Design review of a nanobody against the diversity-generating retroelement protein Avd

Target, bacterial Avd: MVELSRMEVRADDVIQYGYIAVKQFPKSEKFVLATRITDTMWELAALISSAIDAQYNSDKIKLMKEADRELRKLRIMVRNSMKLGFLPFKKYEHWSKLNDELGRMIGAWMRQISNRKG

Starting nanobody (VHH): QVQLVESGGGLVRPGGSLRLSCAASGSIDIIKYMGWYRQAPGKQRELVARIYSSGYTLYADSVKGRFTISRDNAKNAVYLQMNSLKPEDTAVYYCNAKLFFSRGDGYWGQGTQVTVSS

Structure prediction before any mutation:
């Protein structure tokens, strides 16, 4: 069973590492790509937080699906940050591991709620 | 770190309407949710309505359909439209804001009195 406090901690880890990672972006990209990345990370955290507190399972699933879509957007931006040379492979690898673990938690939690519907 | 200022309370007849406002100032980067609680004399404080940064809203059963919470993200403000007011809605209404990464119940305003009576 996915522990909800661990999911919020993992989302925090994604954000904390994301801020470290974007610090080294070229100055020209800090206003553009870095801003889009940080906005996406905060939207992801907001969706997770409200899903945890939502009263109805249908709302929880809807909000977590939105969180999953935001996570997909984040993965695209993180990968392209590495491909464009803004992010060293080692930092890309660590950030990706954090994102992947969060994605597994979101998926597992949605399955748990769907299976316990009743 | 965060100051909350409520306004809009007052005396109103049964069936009337009031709109409460709450503005947040200070270190308000990342608000997780804002909301309203109320406390009548001799009773415990109770949740009235809450709005998350994701846009998700919660209401106490006693106010569903009569009260609407809304938010202006640009002003870091939250509003409570209270329609079809009843004497049992009489209470001090407190604004509340919770930040990401903070512990406990978050920040509280000083309260605004709402009185519904003939």
């Amino acid at each position: 069973m996915v522990e909800l406090s661990r999911m919020e901690v993992r989302a925090d880890d994604v954000i904390q590492y994301g801020y470290i990672a974007v610090k080294q972006f070229p100055k020209s990209e800090k206003f553009v790509l870095a801003t889009r990345i940080t906005d996406t990370m905060w939207e992801l955290a907001a969706l997770i937080s409200s899903a945890i507190d939502a009263q109805y399972n249908s709302d929880k699933i809807k909000l977590m699906k939105e969180a999953d879509r935001e996570l997909r957007k984040l993965r695209i931006m993180v990968r392209n940050s590495m491909k464009l040379g803004f992010l060293p492979f080692k930092k890309y690898e660590h950030w990706s591991k954090l994102n992947d673990e969060l994605g597994r938690m979101i998926g597992a939690w949605m399955r748990q709620i769907s299976n316990r519907k009743g | 770190q965060v100051q909350l200022v409520e306004s809009g309370g007052g005396l109103v007849r049964p069936g009337g309407s009031l709109r409460l406002s709450c503005a947040a100032s200070g270190s308000i980067d990342i608000i997780k949710y804002m909301g309203w609680y109320r406390q009548a004399p001799g009773k415990q404080r109770e949740l009235v309505a809450r709005i998350y940064s994701s846009g998700y809203t919660l209401y106490a059963d006693s106010v569903k359909g009569r009260f609407t919470i809304s938010r202006d993200n640009a002003k870091n403000a939250v509003y409570l439209q209270m329609n079809s007011l009843k004497p049992e809605d009489t209470a001090v209404y407190y604004c509340n804001a919770k930040l990401f990464f903070s512990r406990g119940d978050g920040y509280w305003g000083q309260g605004t009195q709402v009185t519904v009576s003939s």

The site was mostly helical. On the target, W42, A45 and A46 formed a nonpolar patch, with E8, D12 and I15 on one side and S49, S50 and D53 on the other. Beyond these lay a loop (A54, Q55, Y56), then D59 and L63. The starting binder met W42 with I30 (CDR1), F100 and F101 (CDR3), while its CDR2 covered the stretch from A46 to L63.

All structures and binding effects here came from computer modeling, and none was measured. Residues are numbered sequentially along each chain, without an antibody numbering scheme. Mutations are always in the binder, and each variant was compared with the parent sequence, the best design up to that point.

1. Introducing Y52->R/Y56->L into CDR2 greatly decreased predicted affinity, and the variant could not be placed reliably on the target. Binder Y52 had hydrogen-bonded to target D53, while binder Y56 had lain against target S50, A54, D59 and L63 and hydrogen-bonded to D59 and the Q55 backbone. Leucine cannot make those side-chain bonds, and flexible arginine may have replaced a ring poorly despite its suitable charge.

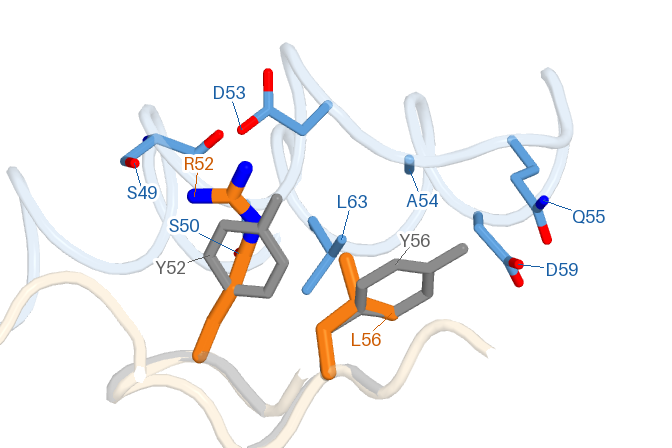
Y52->R/Y56->L laid onto the parent's pose near target S50, D53 and D59, with old side chains gray, new ones orange and target residues blue. Here and below, any dashes link polar atoms that lie close in one sampled model; the text follows the consensus of the predictions, so the two can differ.

2. For the I30->M/Y52->H variant, predicted binding improved, and it became the parent sequence. Binder M30 (CDR1) rested on target W42 as isoleucine had, and H52 (CDR2) kept tyrosine's contacts with target S50 and D53, hydrogen bond included. Binder L58 gained contact with D53, while contacts with target L47 and I15 were lost. These small shifts did not clearly explain the gain.

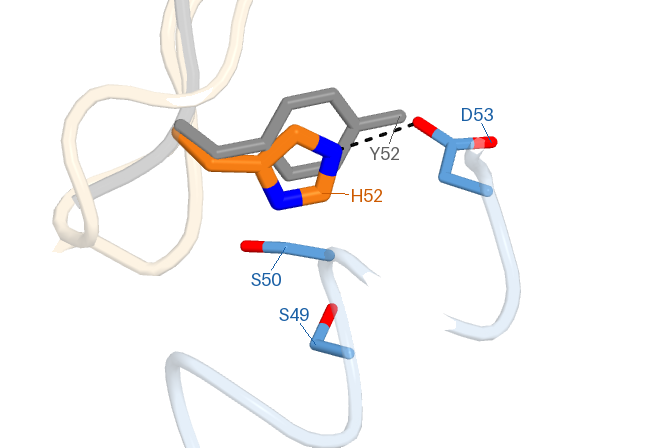
Y52->H beside target S49, S50 and D53.

3. In this binder, M30->Q/F100->L sharply reduced predicted binding. Binder Q30 still met target W42, but put a polar amide against the indole. In CDR3, L100 kept target W42 and A46 but lost A45. Binder K32 gained a salt bridge to target D53, and H52 moved its hydrogen bond from D53 to S50. The new polar contacts apparently did not compensate for poorer packing around W42.

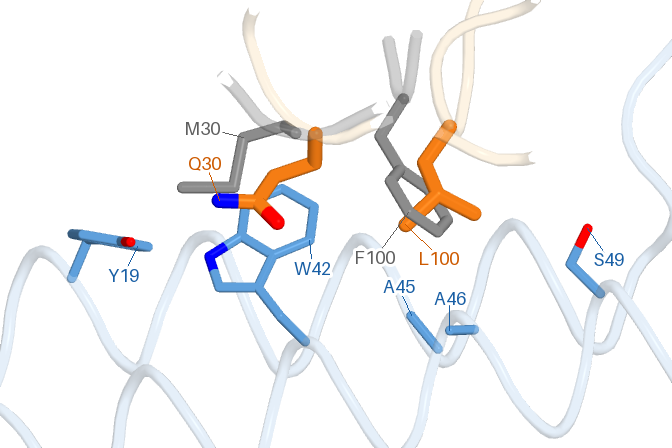
M30->Q/F100->L around target W42, A45 and A46.

4. Modeling suggested that, upon Y56->D/F100->L, the binder lost much of its affinity, and no dependable pose emerged. Aspartate at binder position 56 would replace a broad ring with a negative charge near target D59, probably turning a hydrogen bond into repulsion. Leucine again removed the aromatic ring from target W42, A45 and A46, so either mutation could have been responsible.

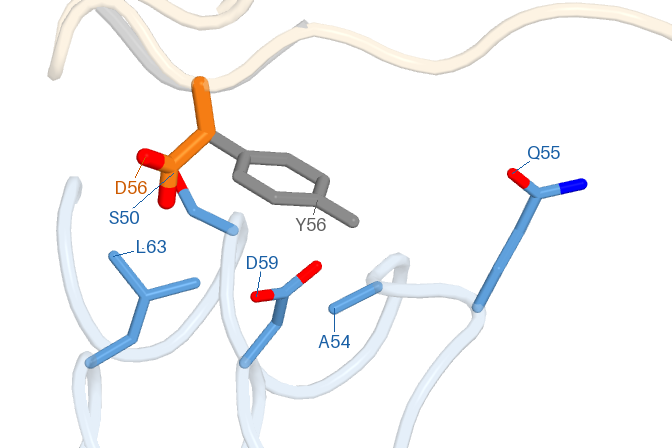
Y56->D laid onto the parent's pose near target S50, Q55, D59 and L63.

5. Introducing R50->N/F100->L greatly decreased predicted affinity and left the binding mode uncertain. Binder R50 (CDR2) had formed a salt bridge with target D53, which short, neutral asparagine cannot reproduce. F100->L had now accompanied large losses with different partners, which cast suspicion on it, although it was never tested alone.

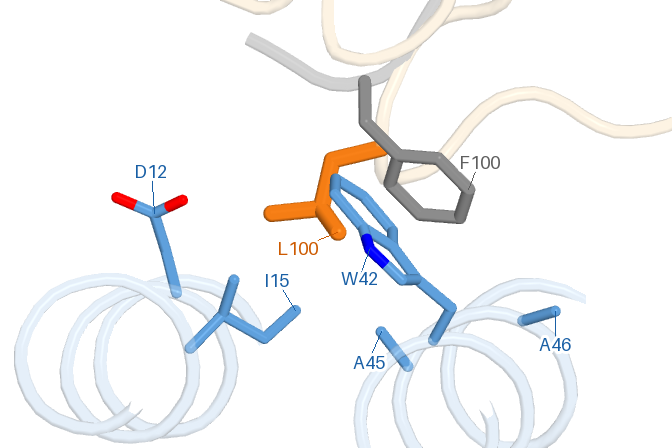
F100->L near target W42, A45 and A46.

6. For the D29->F/S54->N variant, binding was predicted to improve, and both mutations were carried forward. Binder D29 (CDR1) had made no lasting contact, whereas F29 packed against target W42. Binder N54 (CDR2) preserved serine's contact with target A46 and hydrogen bond to S50, while F100 lost touch with A46. The added aromatic packing was a plausible source of the gain, but its share was not isolated.

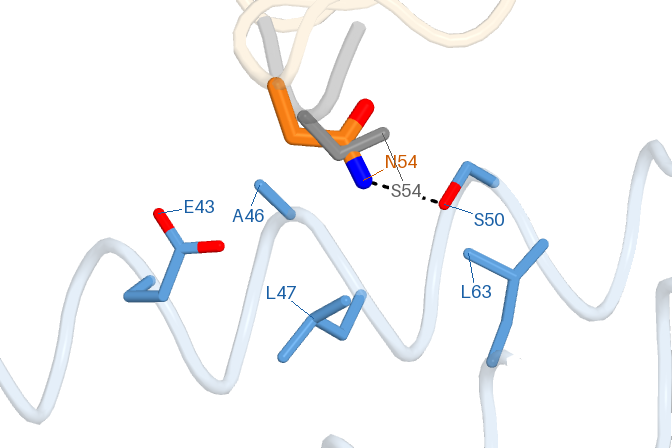
S54->N beside target A46, L47 and S50.

7. In this binder, Y56->G/F100->S severely reduced modeled binding, with no credible placement on the target. Glycine removed the side chain that had spanned target S50, A54, D59 and L63, and serine offered little to cover target W42 and A45. Stripping rings from both CDR2 and CDR3 probably left too little complementary surface.

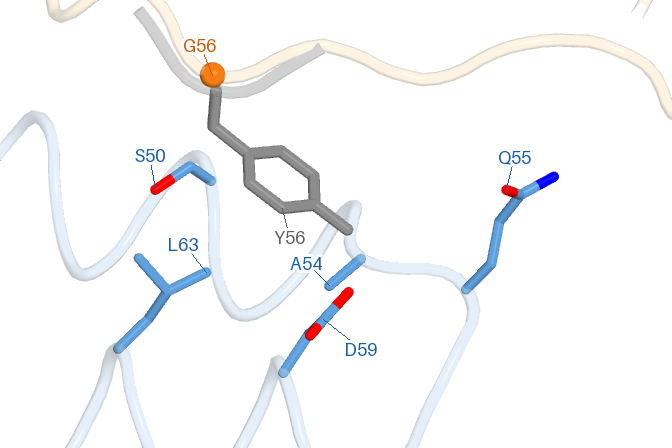
Y56->G laid onto the parent's pose near target S50, A54, D59 and L63.

8. Modeling suggested that, upon L58->Y/F100->W, the binder lost affinity. Binder Y58 (CDR2) lay against target Q55 instead of D53, and W100 kept target W42 and A45 while also reaching E8 and S49. However, binder K32 no longer packed on target S49, nor R50 on D53, and framework K64 lost its hydrogen bond to the target's Y56. The larger rings may have gained their contacts by displacing neighbors.

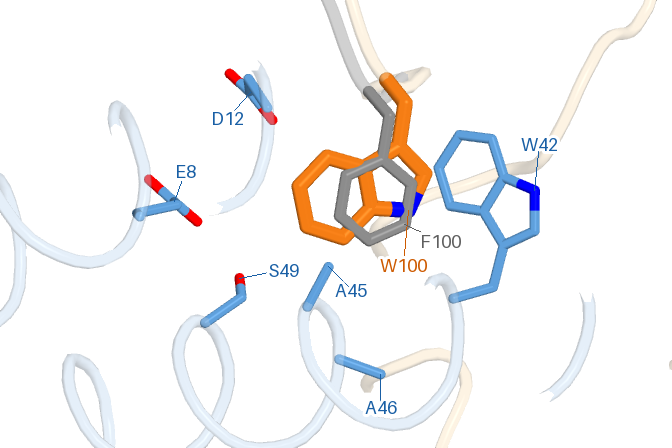
F100->W among target E8, W42, A45 and S49.

9. Introducing R50->Y/F101->W greatly decreased predicted affinity, and modeling did not settle on a convincing complex. Tyrosine removed the charge that binder R50 had paired with target D53. Binder F101 (CDR3) had fitted among target D12, I15, Q16 and W42, a space that may have been too tight for tryptophan.

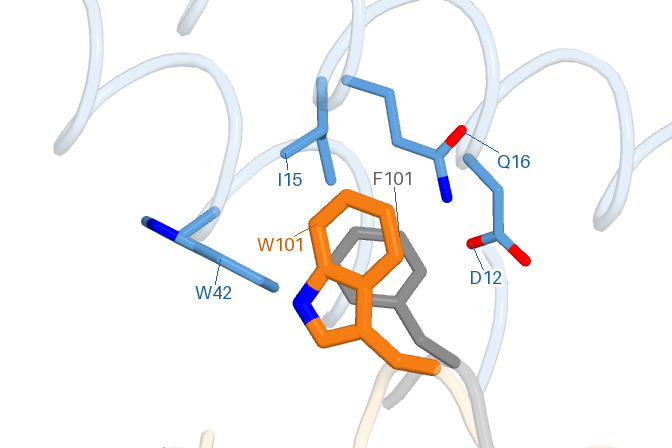
F101->W laid onto the parent's pose near target D12, I15, Q16 and W42.

10. For the F29->L/L58->T variant, predicted binding deteriorated. Binder L29 did not hold the contact that phenylalanine had made with target W42. Binder T58 hydrogen-bonded to target D53 where leucine had packed against it. An exposed hydrogen bond competes with water, so it may have been worth less than the packing given up at these positions.

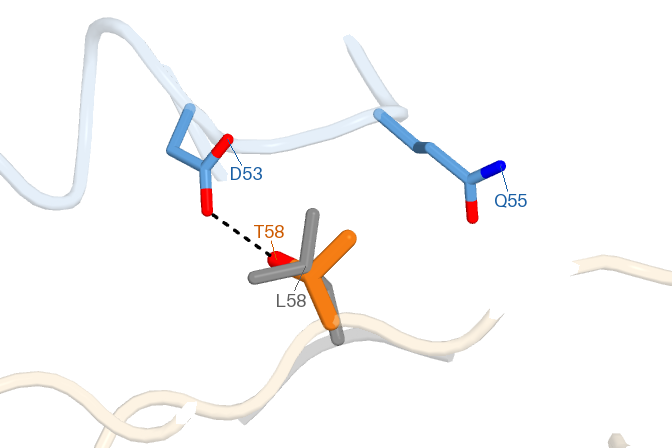
L58->T near target D53 and Q55.

11. In this binder, S53->H/F101->P sharply reduced predicted binding. Binder H53 (CDR2) packed against target A46, which serine had only grazed. P101, however, gave up target D12, I15 and W42 and merely brushed Q16. The pose shifted, breaking the salt bridge from binder K32 to target E8 and the hydrogen bond from binder Y56 to target D59. Proline probably caused most of this, since it both removed the aromatic ring and constrained the CDR3 backbone.

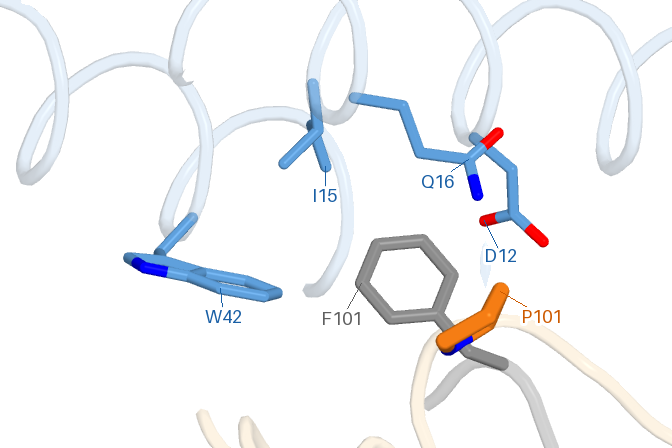
F101->P near target D12, I15, Q16 and W42.

12. Modeling suggested that, upon S53->L/F100->Y, the binder gained affinity, and this variant became the parent sequence. Binder L53 made nonpolar contact with target A46, improving on serine's marginal touch. Y100 kept the ring against target W42 and A45 and added hydrogen bonds to S49 and the backbone of A45 and A46. Binder R50 packed less closely on target D53 but retained the salt bridge. Both mutations plausibly helped by extending contact around A46.

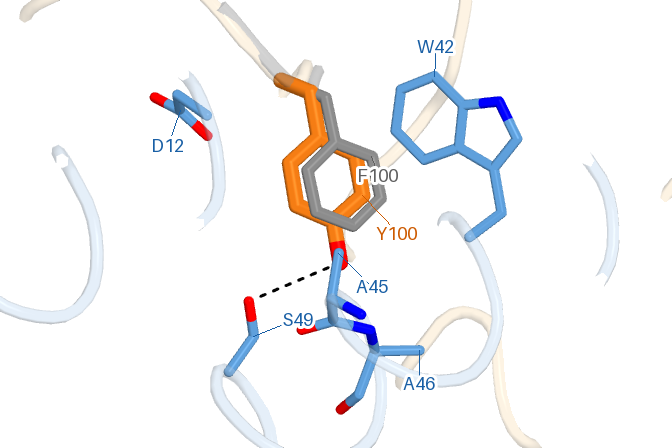
F100->Y beside target W42, A45, A46 and S49.

13. Introducing R50->L/L58->P decreased predicted affinity. Both new CDR2 residues only skimmed target D53, so the salt bridge and the leucine packing disappeared together. Binder Y56 also lost its packing on target D59, although binder D61 gained a hydrogen bond to the target's Y56. The nanobody still docked, suggesting that the salt bridge was useful but not essential to the pose.

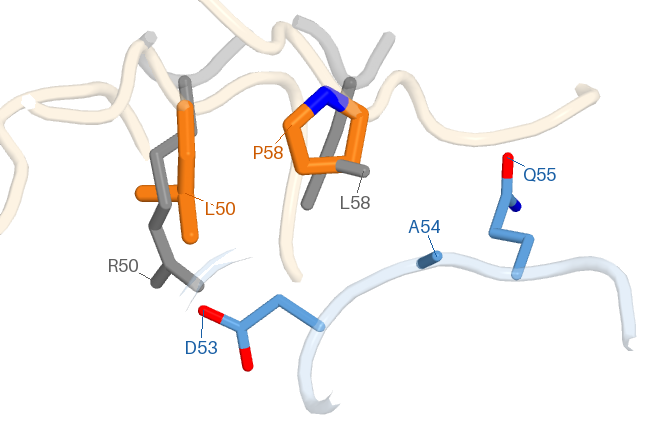
R50->L/L58->P near target D53, A54 and Q55.

14. For the F29->L/Y100->T variant, predicted binding deteriorated steeply. This time binder L29 did reach target W42, along with Y19. T100 kept only W42, losing the A45 contact and all of tyrosine's hydrogen bonds. New polar links, from binder K32 to target D12 and from H52 to target S49, did not make up the difference. Threonine was probably too short to put its hydroxyl where tyrosine's had been.

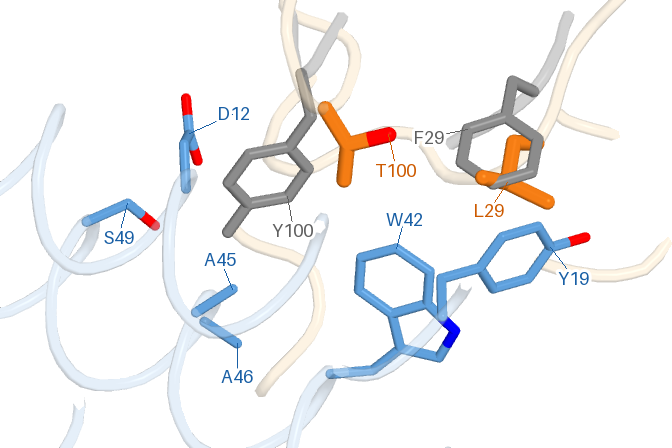
F29->L/Y100->T around target Y19, W42, A45 and S49.

15. In this binder, Y56->H/Y100->D greatly reduced predicted binding and yielded no trustworthy pose. Histidine at binder position 56 kept a ring, but perhaps one too short to span target S50 to D59 and L63. Aspartate at position 100 would put a charge against nonpolar target W42 and A45, close to acidic E8 and D12.

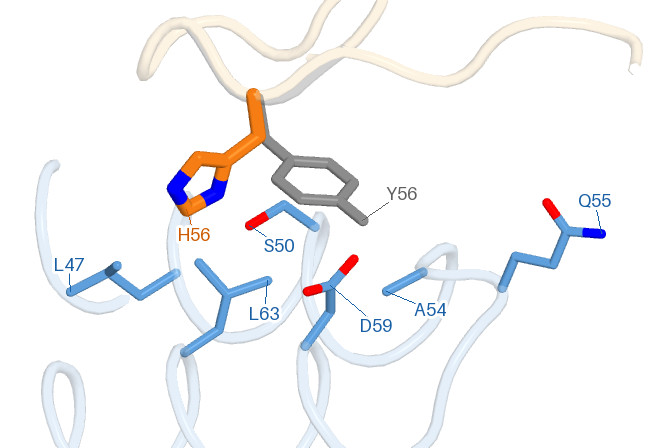
Y56->H laid onto the parent's pose near target S50, A54, D59 and L63.

16. Modeling suggested that, upon F29->V/Y56->N, the binder lost affinity. Binder V29 made no persistent contact with the target. N56 retained target S50 but lost A54, L63 and the bond to D59, while binder R50 regained its packing on target D53. The complex held with Y100 in place, so the tyrosine at binder position 56 appeared valuable without being indispensable for docking.

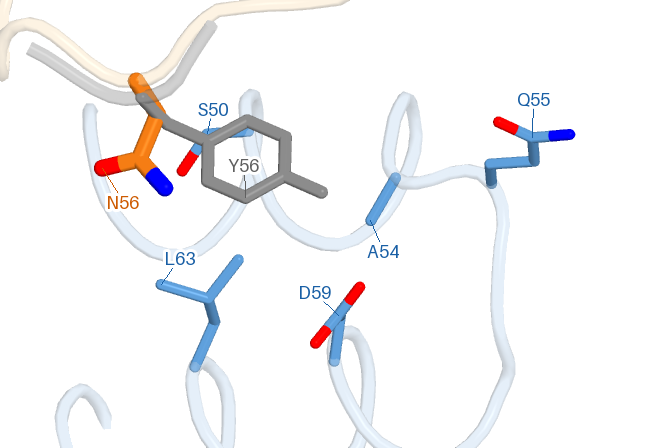
Y56->N near target S50, A54, D59 and L63.

The best design was variant 12, carrying D29->F/I30->M/Y52->H/S53->L/S54->N/F100->Y. It was predicted to bind far better than the starting nanobody, and its interface was modeled with confidence.

Final sequence: QVQLVESGGGLVRPGGSLRLSCAASGSIFMIKYMGWYRQAPGKQRELVARIHLNGYTLYADSVKGRFTISRDNAKNAVYLQMNSLKPEDTAVYYCNAKLYFSRGDGYWGQGTQVTVSS

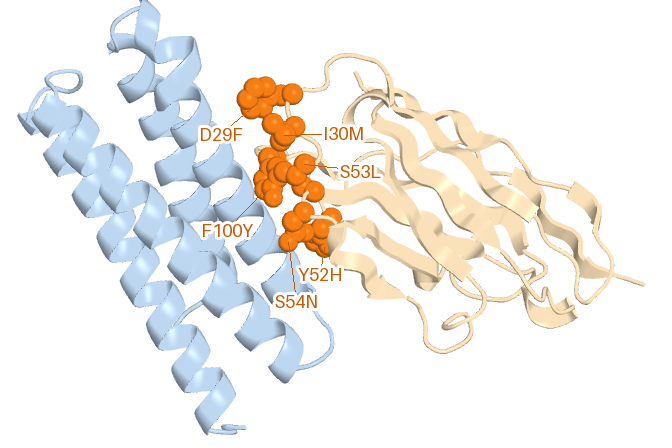
The whole final complex, with the target pale blue, the binder pale orange and side chains that differ from the start as orange spheres.

Because mutations came in pairs, preferences at single positions remained inferences. The predictions favored surrounding target W42 with large, mostly aromatic side chains: binder F29, M30, Y100 and F101. Position 100 did best as tyrosine, which combined packing with hydrogen bonds near target A45, A46 and S49, and position 101 as phenylalanine, which also covered target D12, I15 and Q16.

Along CDR2, the predictions favored leucine at binder position 53 over target A46, a small hydrogen-bonding residue at 54 for target S50, and tyrosine at 56 to reach target D59 and L63. Target D53 was best served by the charge of binder R50, the hydrogen bond of H52 and the packing of L58, while binder K32 paired with target E8.

The modeled results argued against shrinking the rings at binder positions 29, 56, 100 and 101, or enlarging the last two to tryptophan. They also disfavored aspartate at 56 or 100, proline at 58 or 101, and giving up the positive charge at 50.